Mutating a nanobody against serine O-acetyltransferase

The target is serine O-acetyltransferase from Ruegeria arenilitoris: MTDAIENKSQQRPETAFRVFLDDWRRHRPSGIRVMWALSVYRFGRFAAKRQVWLFRKVLGFIYTTIQPTSALLGGLYLERSTKVGEEPHFMHGGNIQINPGSVIGNRVGIMHGVTLGTGPHRENQQRITPVIGDDCFLGCNCSILGGVTIGDRSVVSANSLVISDVPPDSVAIGVPAKVVPKTLFGATK

The starting nanobody, numbered sequentially along the chain like the target: QVQLVESGGGSVQAGGSLRLSCAASGKTGSIYNLGWFRQAPGKEREGVAALRWSSGKAYYADSVKGRFTVSLDNAKNTVYLQMNSLKPEDTALYYCAAFDKLSPEDDYYNLQLYWGQGTQVTVSA

Computed backbone of the complex, before any changes:
Amino acid sequence: MTDAIENKSQQRPETAFRVFLDDWRRHRPSGIRVMWALSVYRFGRFAAKRQVWLFRKVLGFIYTTIQPTSALLGGLYLERSTKVGEEPHFMHGGNIQINPGSVIGNRVGIMHGVTLGTGPHRENQQRITPVIGDDCFLGCNCSILGGVTIGDRSVVSANSLVISDVPPDSVAIGVPAKVVPKTLFGATK
Amino acid sequence: QVQLVESGGGSVQAGGSLRLSCAASGKTGSIYNLGWFRQAPGKEREGVAALRWSSGKAYYADSVKGRFTVSLDNAKNTVYLQMNSLKPEDTALYYCAAFDKLSPEDDYYNLQLYWGQGTQVTVSA
């Protein structure tokens, strides 16, 4: 599962510049503050990948200096080591907390107030942070905690607490969240 | 808010039928779906069937499709779950649940969930 999600997020040939432009197109016009936070994130990843030691170090210092403005101005706490796939859509910026150990797939929509964090460690579970599949939607003020997997095309409804795995094509609702197939809401896919 | 009261649970032999009722009261105008969940001993609570409040259209989990029927009595704000051809594996505590819209424009990704108290269904072999 982790390998399939990671491979899926790596299938597209992306340059740093094209990814940057795509982020800006998706968040225009209502998301200038979130676009700043995403730009800082993308710059940080670019900086970390430089082969020339001095260049990497100088750019890394610049990143470290500007990174706090992502939370202050953009309302998005997203550290450069976090694995985020293509075409993320952060809606309505504000208090979005993403633990760096999290993995976020392609085309994931994330509303304001979303927390991806650690949770209770379960026996035989090596991960302590979430993995979010492709084409998921994370509703406002939801919390996804621990080494849980949110399957592809699933929805976490607003104000929900997810502490167990969510299969693909499902909706998670409530505190703690209960999982229902999308078909119970009339959705086929 | 919305209050839900289930009734109709009981014991039957395999192959039998039961009808559960869920009466909704309070602010029912914002309900998106009203549905049924069940929780067998030692298992997670799972969705069984749901009814779209505005249209009366019913939706079913694969495990019960063809055996269970959901219907709505608008005059009584009551949803019924007719359970036919019951199997021992249908034994569970059945809950009525309301999926309430947070605003008029919302869909299944912005809902709030309210629970009833549950009613026991026991199917003996």

Every structure and every effect on binding described here is computed, not measured.

The first mutant is L102Y/Q112K, both in the nanobody's CDR3 loop. Leu102 only grazes the target's Ala158, and Gln112 has no lasting contact. The pair is predicted to improve binding and is carried forward. Tyr102 hydrogen-bonds to the target's Asn159, nearby Asn110 now packs against the target's Ala158, and Lys112 stays out of contact. Tyrosine's reach and hydroxyl plausibly suit this polar spot, though the two mutations share the credit.

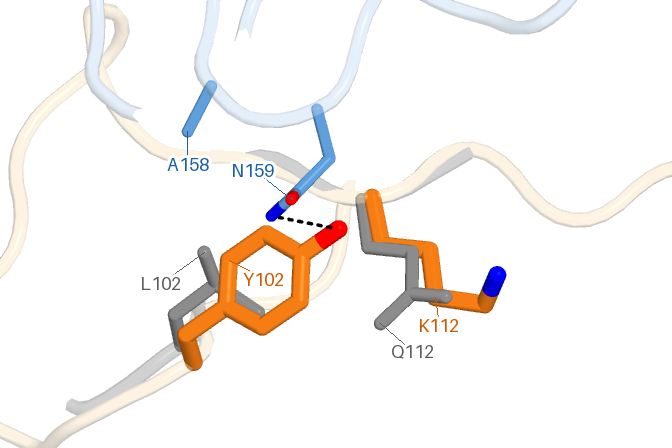
L102Y/Q112K near the target's Ala158 and Asn159, with old side chains in gray, new ones in orange and target residues in blue. In every panel, a dashed line is a polar contact in that particular model; some don't hold up in repeat predictions, and the text doesn't count them.

R52P/N110S changes CDR2 and CDR3. Arg52 hydrogen-bonds to the backbone of the target's Phe185, while Asn110 packs on the target's Ala158 and makes a backbone hydrogen bond to its Ser157. The modelled interaction gets much weaker, and the nanobody cannot be placed reliably. Proline has no side-chain donor to replace arginine's, and serine may be too small to fill asparagine's place.

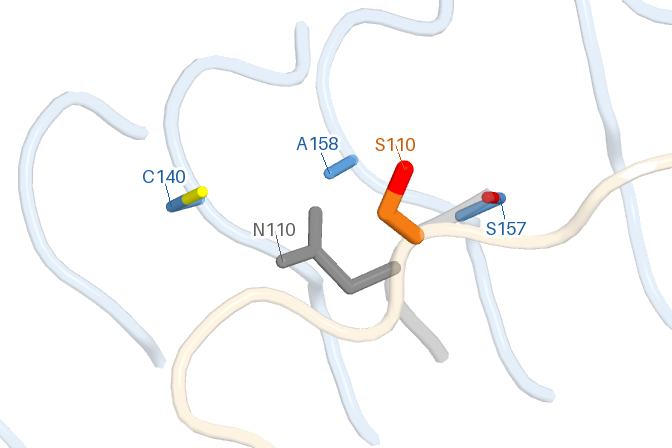
N110S with the target's Cys140, Ser157 and Ala158.

Y59H/Y108Q replaces two tyrosines. Tyr59 in CDR2 lies against the target's Leu184, Phe185 and Gly186, and Tyr108 in CDR3 against its Val155, Val171, Lys182, Phe185 and Ala187. This mutant is predicted to impair binding, and its position on the target is uncertain. Both replacements are more polar, which probably suits these largely hydrophobic patches poorly.

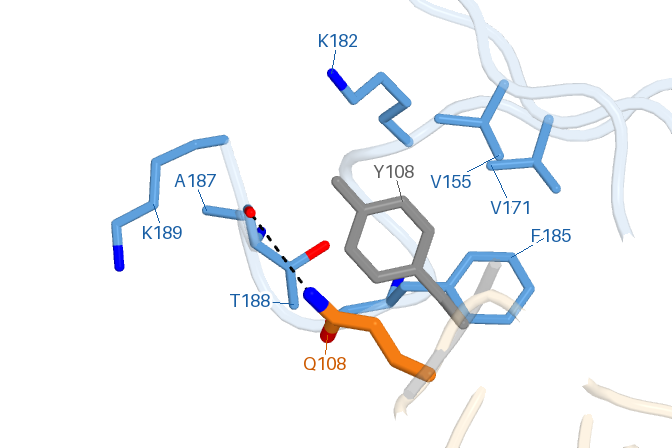
Y108Q amid the target's Val155, Val171, Lys182, Phe185 and Ala187.

In F99M/N110I, Asn110 leaves its place by the target's Ser157 and Ala158, and CDR3 also gives up Phe99, which rests on the target's Ile173, Val180 and Phe185. Predicted binding is severely impaired, with no dependable model of the complex. Flexible methionine may fill that hydrophobic space less well than a flat ring, and branched isoleucine may strain the loop.

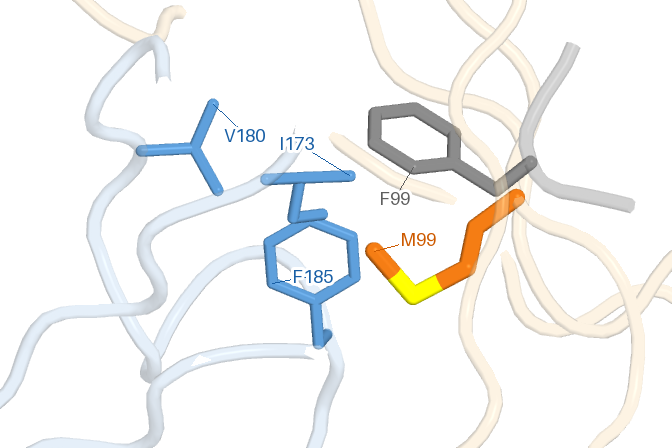
F99M beside the target's Ile173, Val180 and Phe185.

L34M/Y102L alters Leu34, a CDR1 residue with no steady target contact, and removes the tyrosine bonded to the target's Asn159. The modelled interaction gets weaker. Met34 makes no lasting contact either, and Leu102 merely brushes Asn159. This supports a benefit from tyrosine at 102, although an indirect cost of Met34 cannot be excluded.

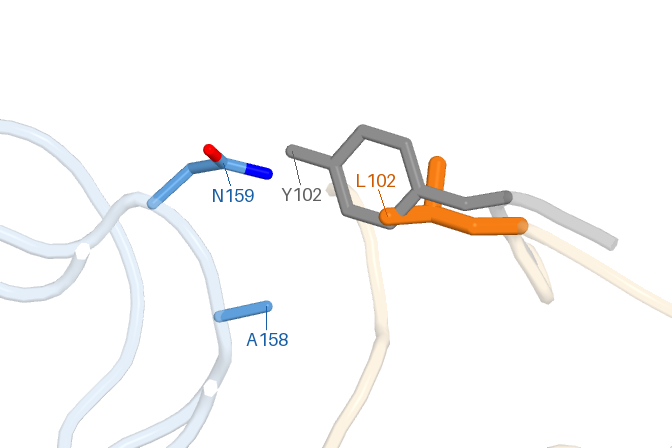
Y102L next to the target's Ala158 and Asn159.

R52Y/F99Y puts tyrosine at two positions that meet the target's Phe185, Arg52 through a hydrogen bond to the backbone and Phe99 through packing that extends to Ile173 and Val180. The predicted result is a large loss of binding, with no convincing docked arrangement. A rigid ring may be unable to reproduce arginine's bond, and Tyr99 would bring a hydroxyl into nonpolar surroundings.

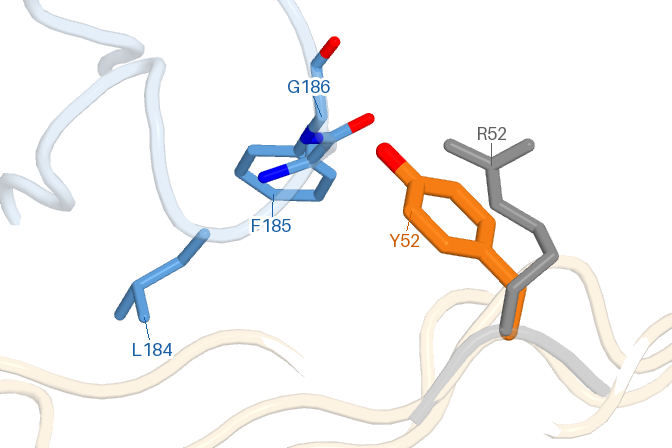
R52Y laid onto the earlier design's pose, with the target's Leu184, Phe185 and Gly186.

F99W/Y109S enlarges Phe99, in its hydrophobic site by the target's Ile173, and shrinks Tyr109 in CDR3. That tyrosine packs on the target's Phe137, makes a backbone hydrogen bond to its Ser157 and pairs backbone to backbone with its Ala158. The modelled interaction gets far weaker, and the binding geometry is unresolved. Tryptophan may be too bulky, while serine is probably too short to cover Phe137.

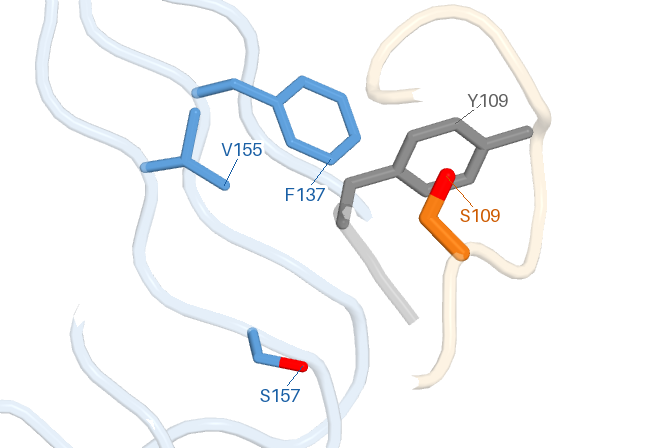
Y109S with the target's Phe137, Val155 and Ser157.

Both mutations in R52K/Y59I fall in CDR2, where Arg52 bonds to the target's Phe185 backbone and Tyr59 covers its Leu184 to Gly186. They are predicted to impair binding greatly, leaving no trustworthy placement. Lysine keeps the charge but lacks arginine's reach and flat array of donors, and isoleucine lacks tyrosine's broad face. Shape may therefore matter here as much as chemical class.

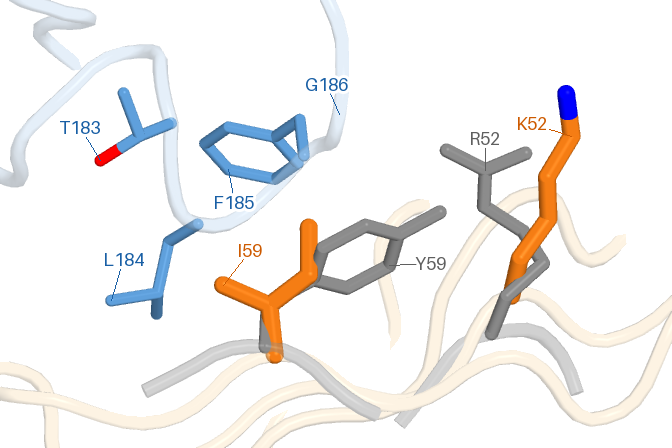
R52K/Y59I along the target's Thr183, Leu184, Phe185 and Gly186.

A50R/Y102K introduces positive charges at Ala50, a CDR2 residue touching the target's Leu184, and at Tyr102, the partner of its Asn159. Predicted binding falls sharply, and no reliable complex emerges. A long, charged arginine is unlikely to fit where a methyl group meets a leucine, and losing the tyrosine may add to the cost.

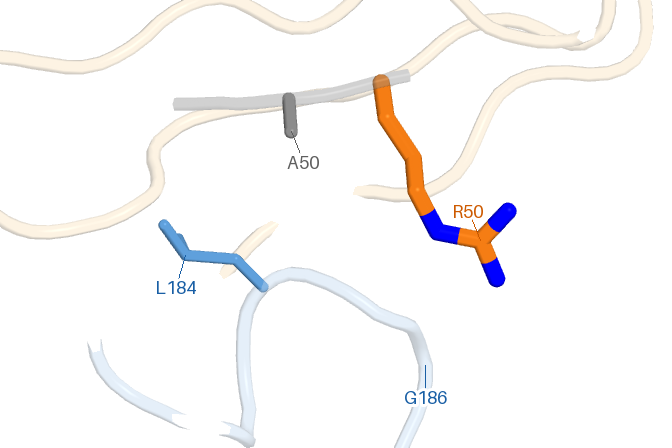
A50R near the target's Leu184 and Gly186.

Y109L/L113V trims two CDR3 residues, Tyr109 by the target's Phe137, Ser157 and Ala158, and Leu113 on its Ile173. The modelled interaction weakens. Val113 still touches Ile173. Leu109 keeps the bond to Ser157 but packs on the target's Val155 instead of Phe137 and loses the backbone pairing with Ala158. Position 109 may need a longer side chain to reach Phe137.

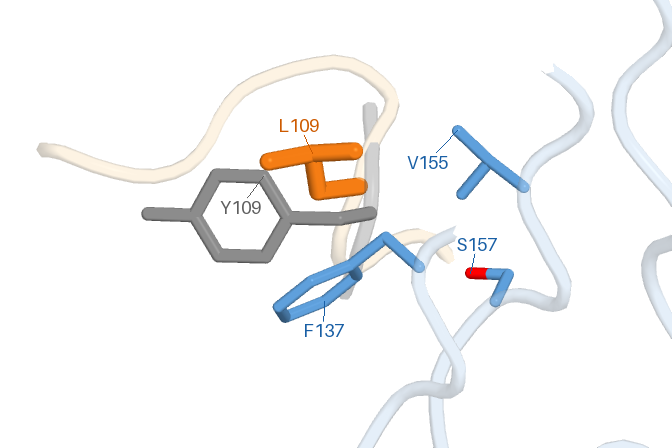
Y109L with the target's Phe137, Val155 and Ser157.

N33K/R52F replaces two residues that hydrogen-bond to the target's backbone, Asn33 of CDR1 at Leu184 and Arg52 at Phe185. The pair is predicted to impair binding severely, and the nanobody's position becomes uncertain. Phenylalanine's side chain cannot donate a hydrogen bond, and lysine may be a poor substitute for a neutral amide, so both links could be lost.

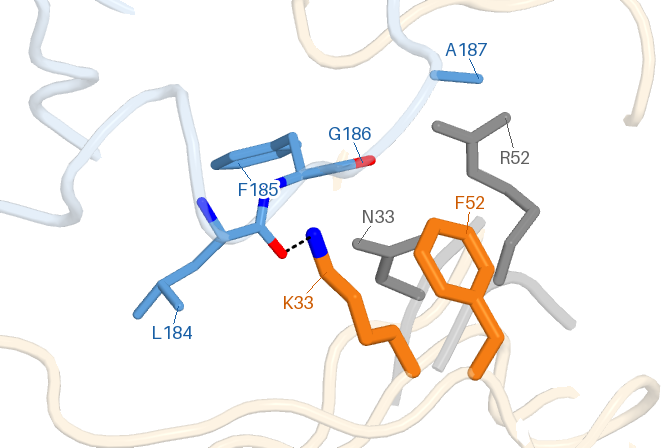
N33K/R52F beside the target's Leu184, Phe185, Gly186 and Ala187.

N33E/L34M changes Asn33, with its bond to the target's Leu184 backbone, and its noncontacting neighbor Leu34. Here the modelled interaction gets weaker. Glu33 packs on the target's Phe185 but loses the bond, probably because a carboxylate cannot donate to a backbone carbonyl. Met34 remains out of contact. Elsewhere, the nanobody's Tyr32 leaves Phe185, and its Tyr109 loses the bonds to the target's Ser157 and Ala158.

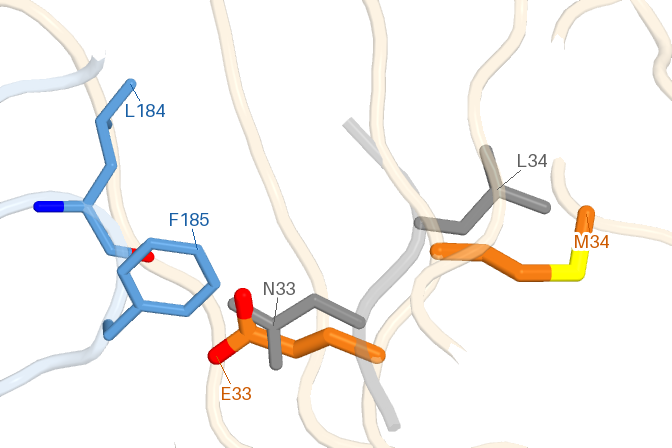
N33E/L34M with the target's Leu184 and Phe185.

Y102F/N110I removes the hydroxyl from Tyr102, which bonds to the target's Asn159, and the amide from Asn110, beside its Ser157 and Ala158. A large drop in binding is predicted, with no well-defined complex. Isoleucine at 110 has now appeared in two such mutants, which casts suspicion on it, though the missing hydroxyl could also contribute.

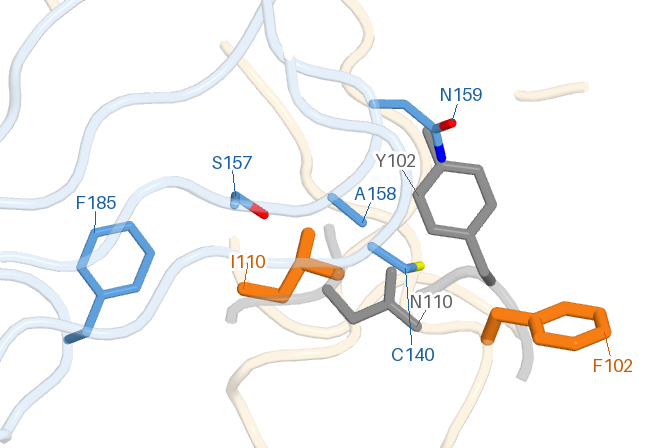
Y102F/N110I laid onto the earlier design's pose, with the target's Ser157, Ala158 and Asn159.

N33Q/Y108I lengthens Asn33, the partner of the target's Leu184 backbone, and replaces Tyr108 on the patch around its Val155, Val171 and Phe185. The modelled interaction gets stronger, making this the best design so far. Gln33 keeps the bond and adds packing on Phe185, probably because it combines glutamate's length with an amide donor. Ile108 packs on Val155 and Phe185 and gains a backbone hydrogen bond to the target's Ser157, suggesting that this patch needs hydrophobicity more than a ring. The gain comes even though Tyr102 loses its bond to the target's Asn159 and Asn110 its packing on Ala158.

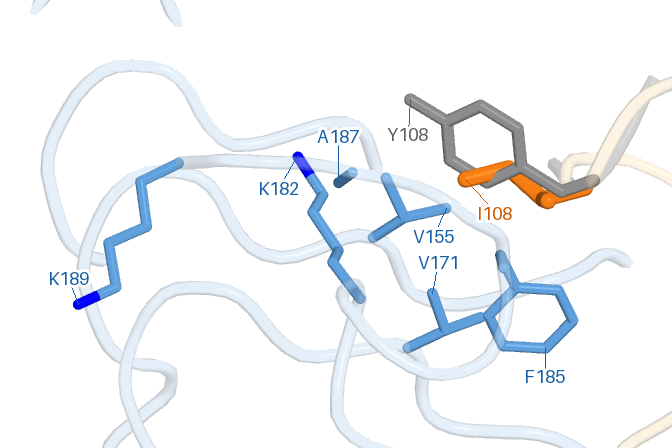
Y108I amid the target's Val155, Val171, Lys182 and Phe185.

R52N/N110Y shortens Arg52, still bonded to the target's Phe185 backbone, and enlarges Asn110, now only skimming its Ser157 and Ala158. The mutant is predicted to impair binding greatly and cannot be positioned with confidence. Asparagine may not reach as far as the bond requires, and tyrosine at 110 may crowd the interface.

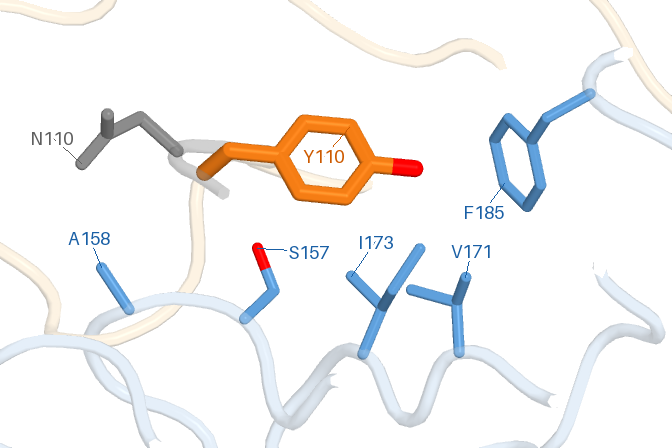
N110Y laid onto the earlier design's pose, with the target's Ser157, Ala158, Val171, Ile173 and Phe185.

N110T/L111Q changes the lightly touching Asn110 and its CDR3 neighbor Leu111, which packs on the target's Ile173 and Phe185 and makes a backbone hydrogen bond to its Ser157. The modelled interaction becomes much weaker, without a credible bound arrangement. Glutamine would put a polar group against hydrophobic residues. Asn110's sparse contacts do not explain why every replacement accompanies a large loss, but it may help shape the loop.

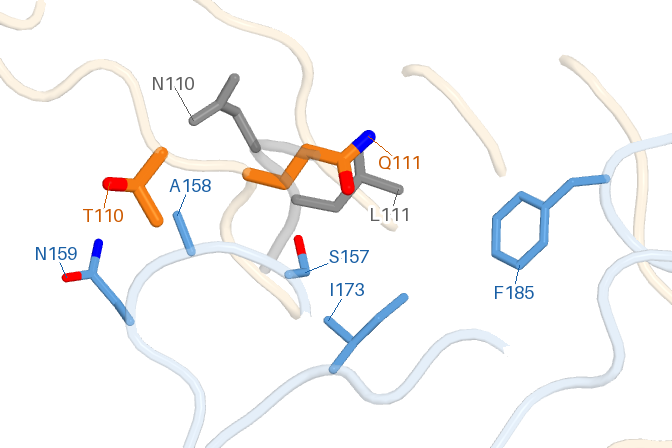
N110T/L111Q laid onto the earlier design's pose, with the target's Ser157, Ala158, Ile173 and Phe185.

R52L/I108L places leucine at Arg52, bonded to the target's Phe185 backbone, and at Ile108, which contacts its Val155, Ser157 and Phe185. Predicted binding is strongly impaired. Leu52 makes no steady contact, whereas Leu108 keeps isoleucine's contacts and adds the target's Val171 and Lys182. Tyr102 regains its bond to the target's Asn159, and Tyr109 loses packing on Val155. With position 108 still well packed, the missing arginine is the likelier cause.

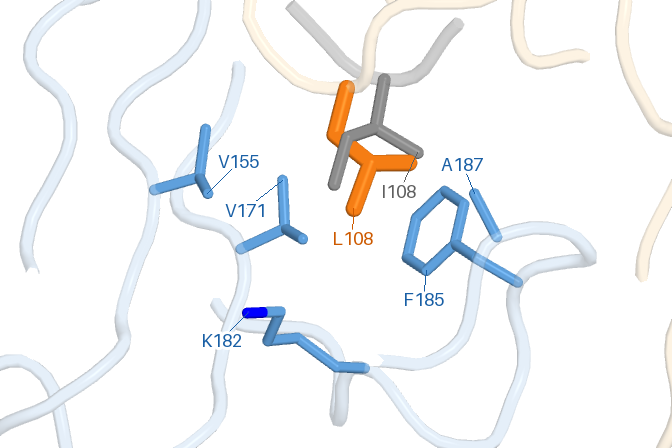
I108L with the target's Val155, Val171, Lys182, Phe185 and Ala187.

D100V/Y109R replaces Asp100, a CDR3 residue without steady target contact, and Tyr109, which packs on the target's Phe137 and Val155 and bonds to its Ser157 and Ala158. This mutant is predicted to improve binding and is kept. Val100 stays out of contact. Arg109 retains the Phe137 packing and Ala158 backbone pairing but gives up Val155 and Ser157. Ile108 gains packing on the target's Val171 and Asn110 on Ala158, while Tyr102 loses packing on its Asn159. Arginine's long, flat-ended side chain may cover Phe137 as tyrosine does, but the contacts do not clearly explain the gain or assign it to either mutation.

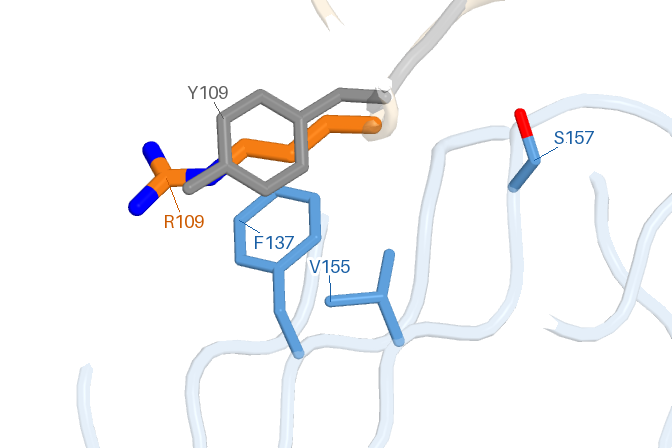
Y109R with the target's Phe137, Val155 and Ser157.

The best design overall carries N33Q/D100V/L102Y/Y108I/Y109R/Q112K and is predicted to bind far better than the start, with a confidently modelled interface. In its final model, Tyr102 again hydrogen-bonds to the target's Asn159, and framework Asp62 forms a salt bridge with the target's Lys189. Its sequence is: QVQLVESGGGSVQAGGSLRLSCAASGKTGSIYQLGWFRQAPGKEREGVAALRWSSGKAYYADSVKGRFTVSLDNAKNTVYLQMNSLKPEDTALYYCAAFVKYSPEDDIRNLKLYWGQGTQVTVSA

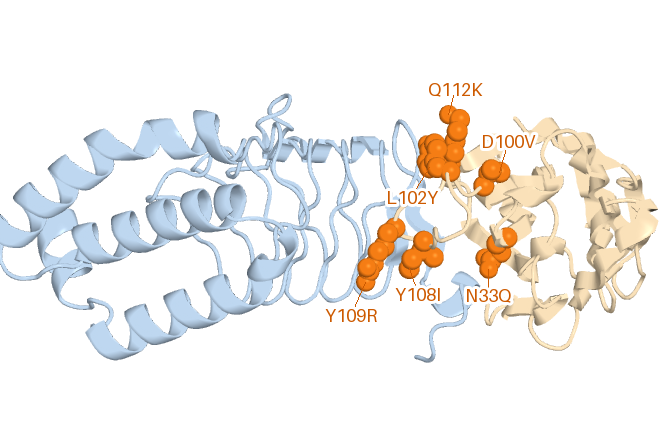
The whole final complex, with the target pale blue, the nanobody pale orange and side chains that differ from the start as orange spheres.

The predictions favor a binder that surrounds the target's Phe185 and the neighboring Val155, Val171, Ile173 and Val180 with well-fitted hydrophobic side chains: phenylalanine at 99, isoleucine at 108 and leucine at 111 and 113. Along the target's Leu184 to Gly186, they favor tyrosine at 59, a small residue at 50 and hydrogen-bond donors for the backbone, namely an amide such as glutamine at 33 and arginine at 52. Near its Phe137 and Ser157 to Asn159, they favor a CDR3 that makes backbone hydrogen bonds, with a long arginine or tyrosine at 109, asparagine at 110 and probably tyrosine at 102.

The predictions disfavor replacing Arg52, Phe99 or Asn110, even with similar residues. They also argue against charge at 33, bulk at 50, short side chains at 109 and polar ones at 108 or 111. Because every mutant changes two positions, each of these preferences is an inference from paired mutations.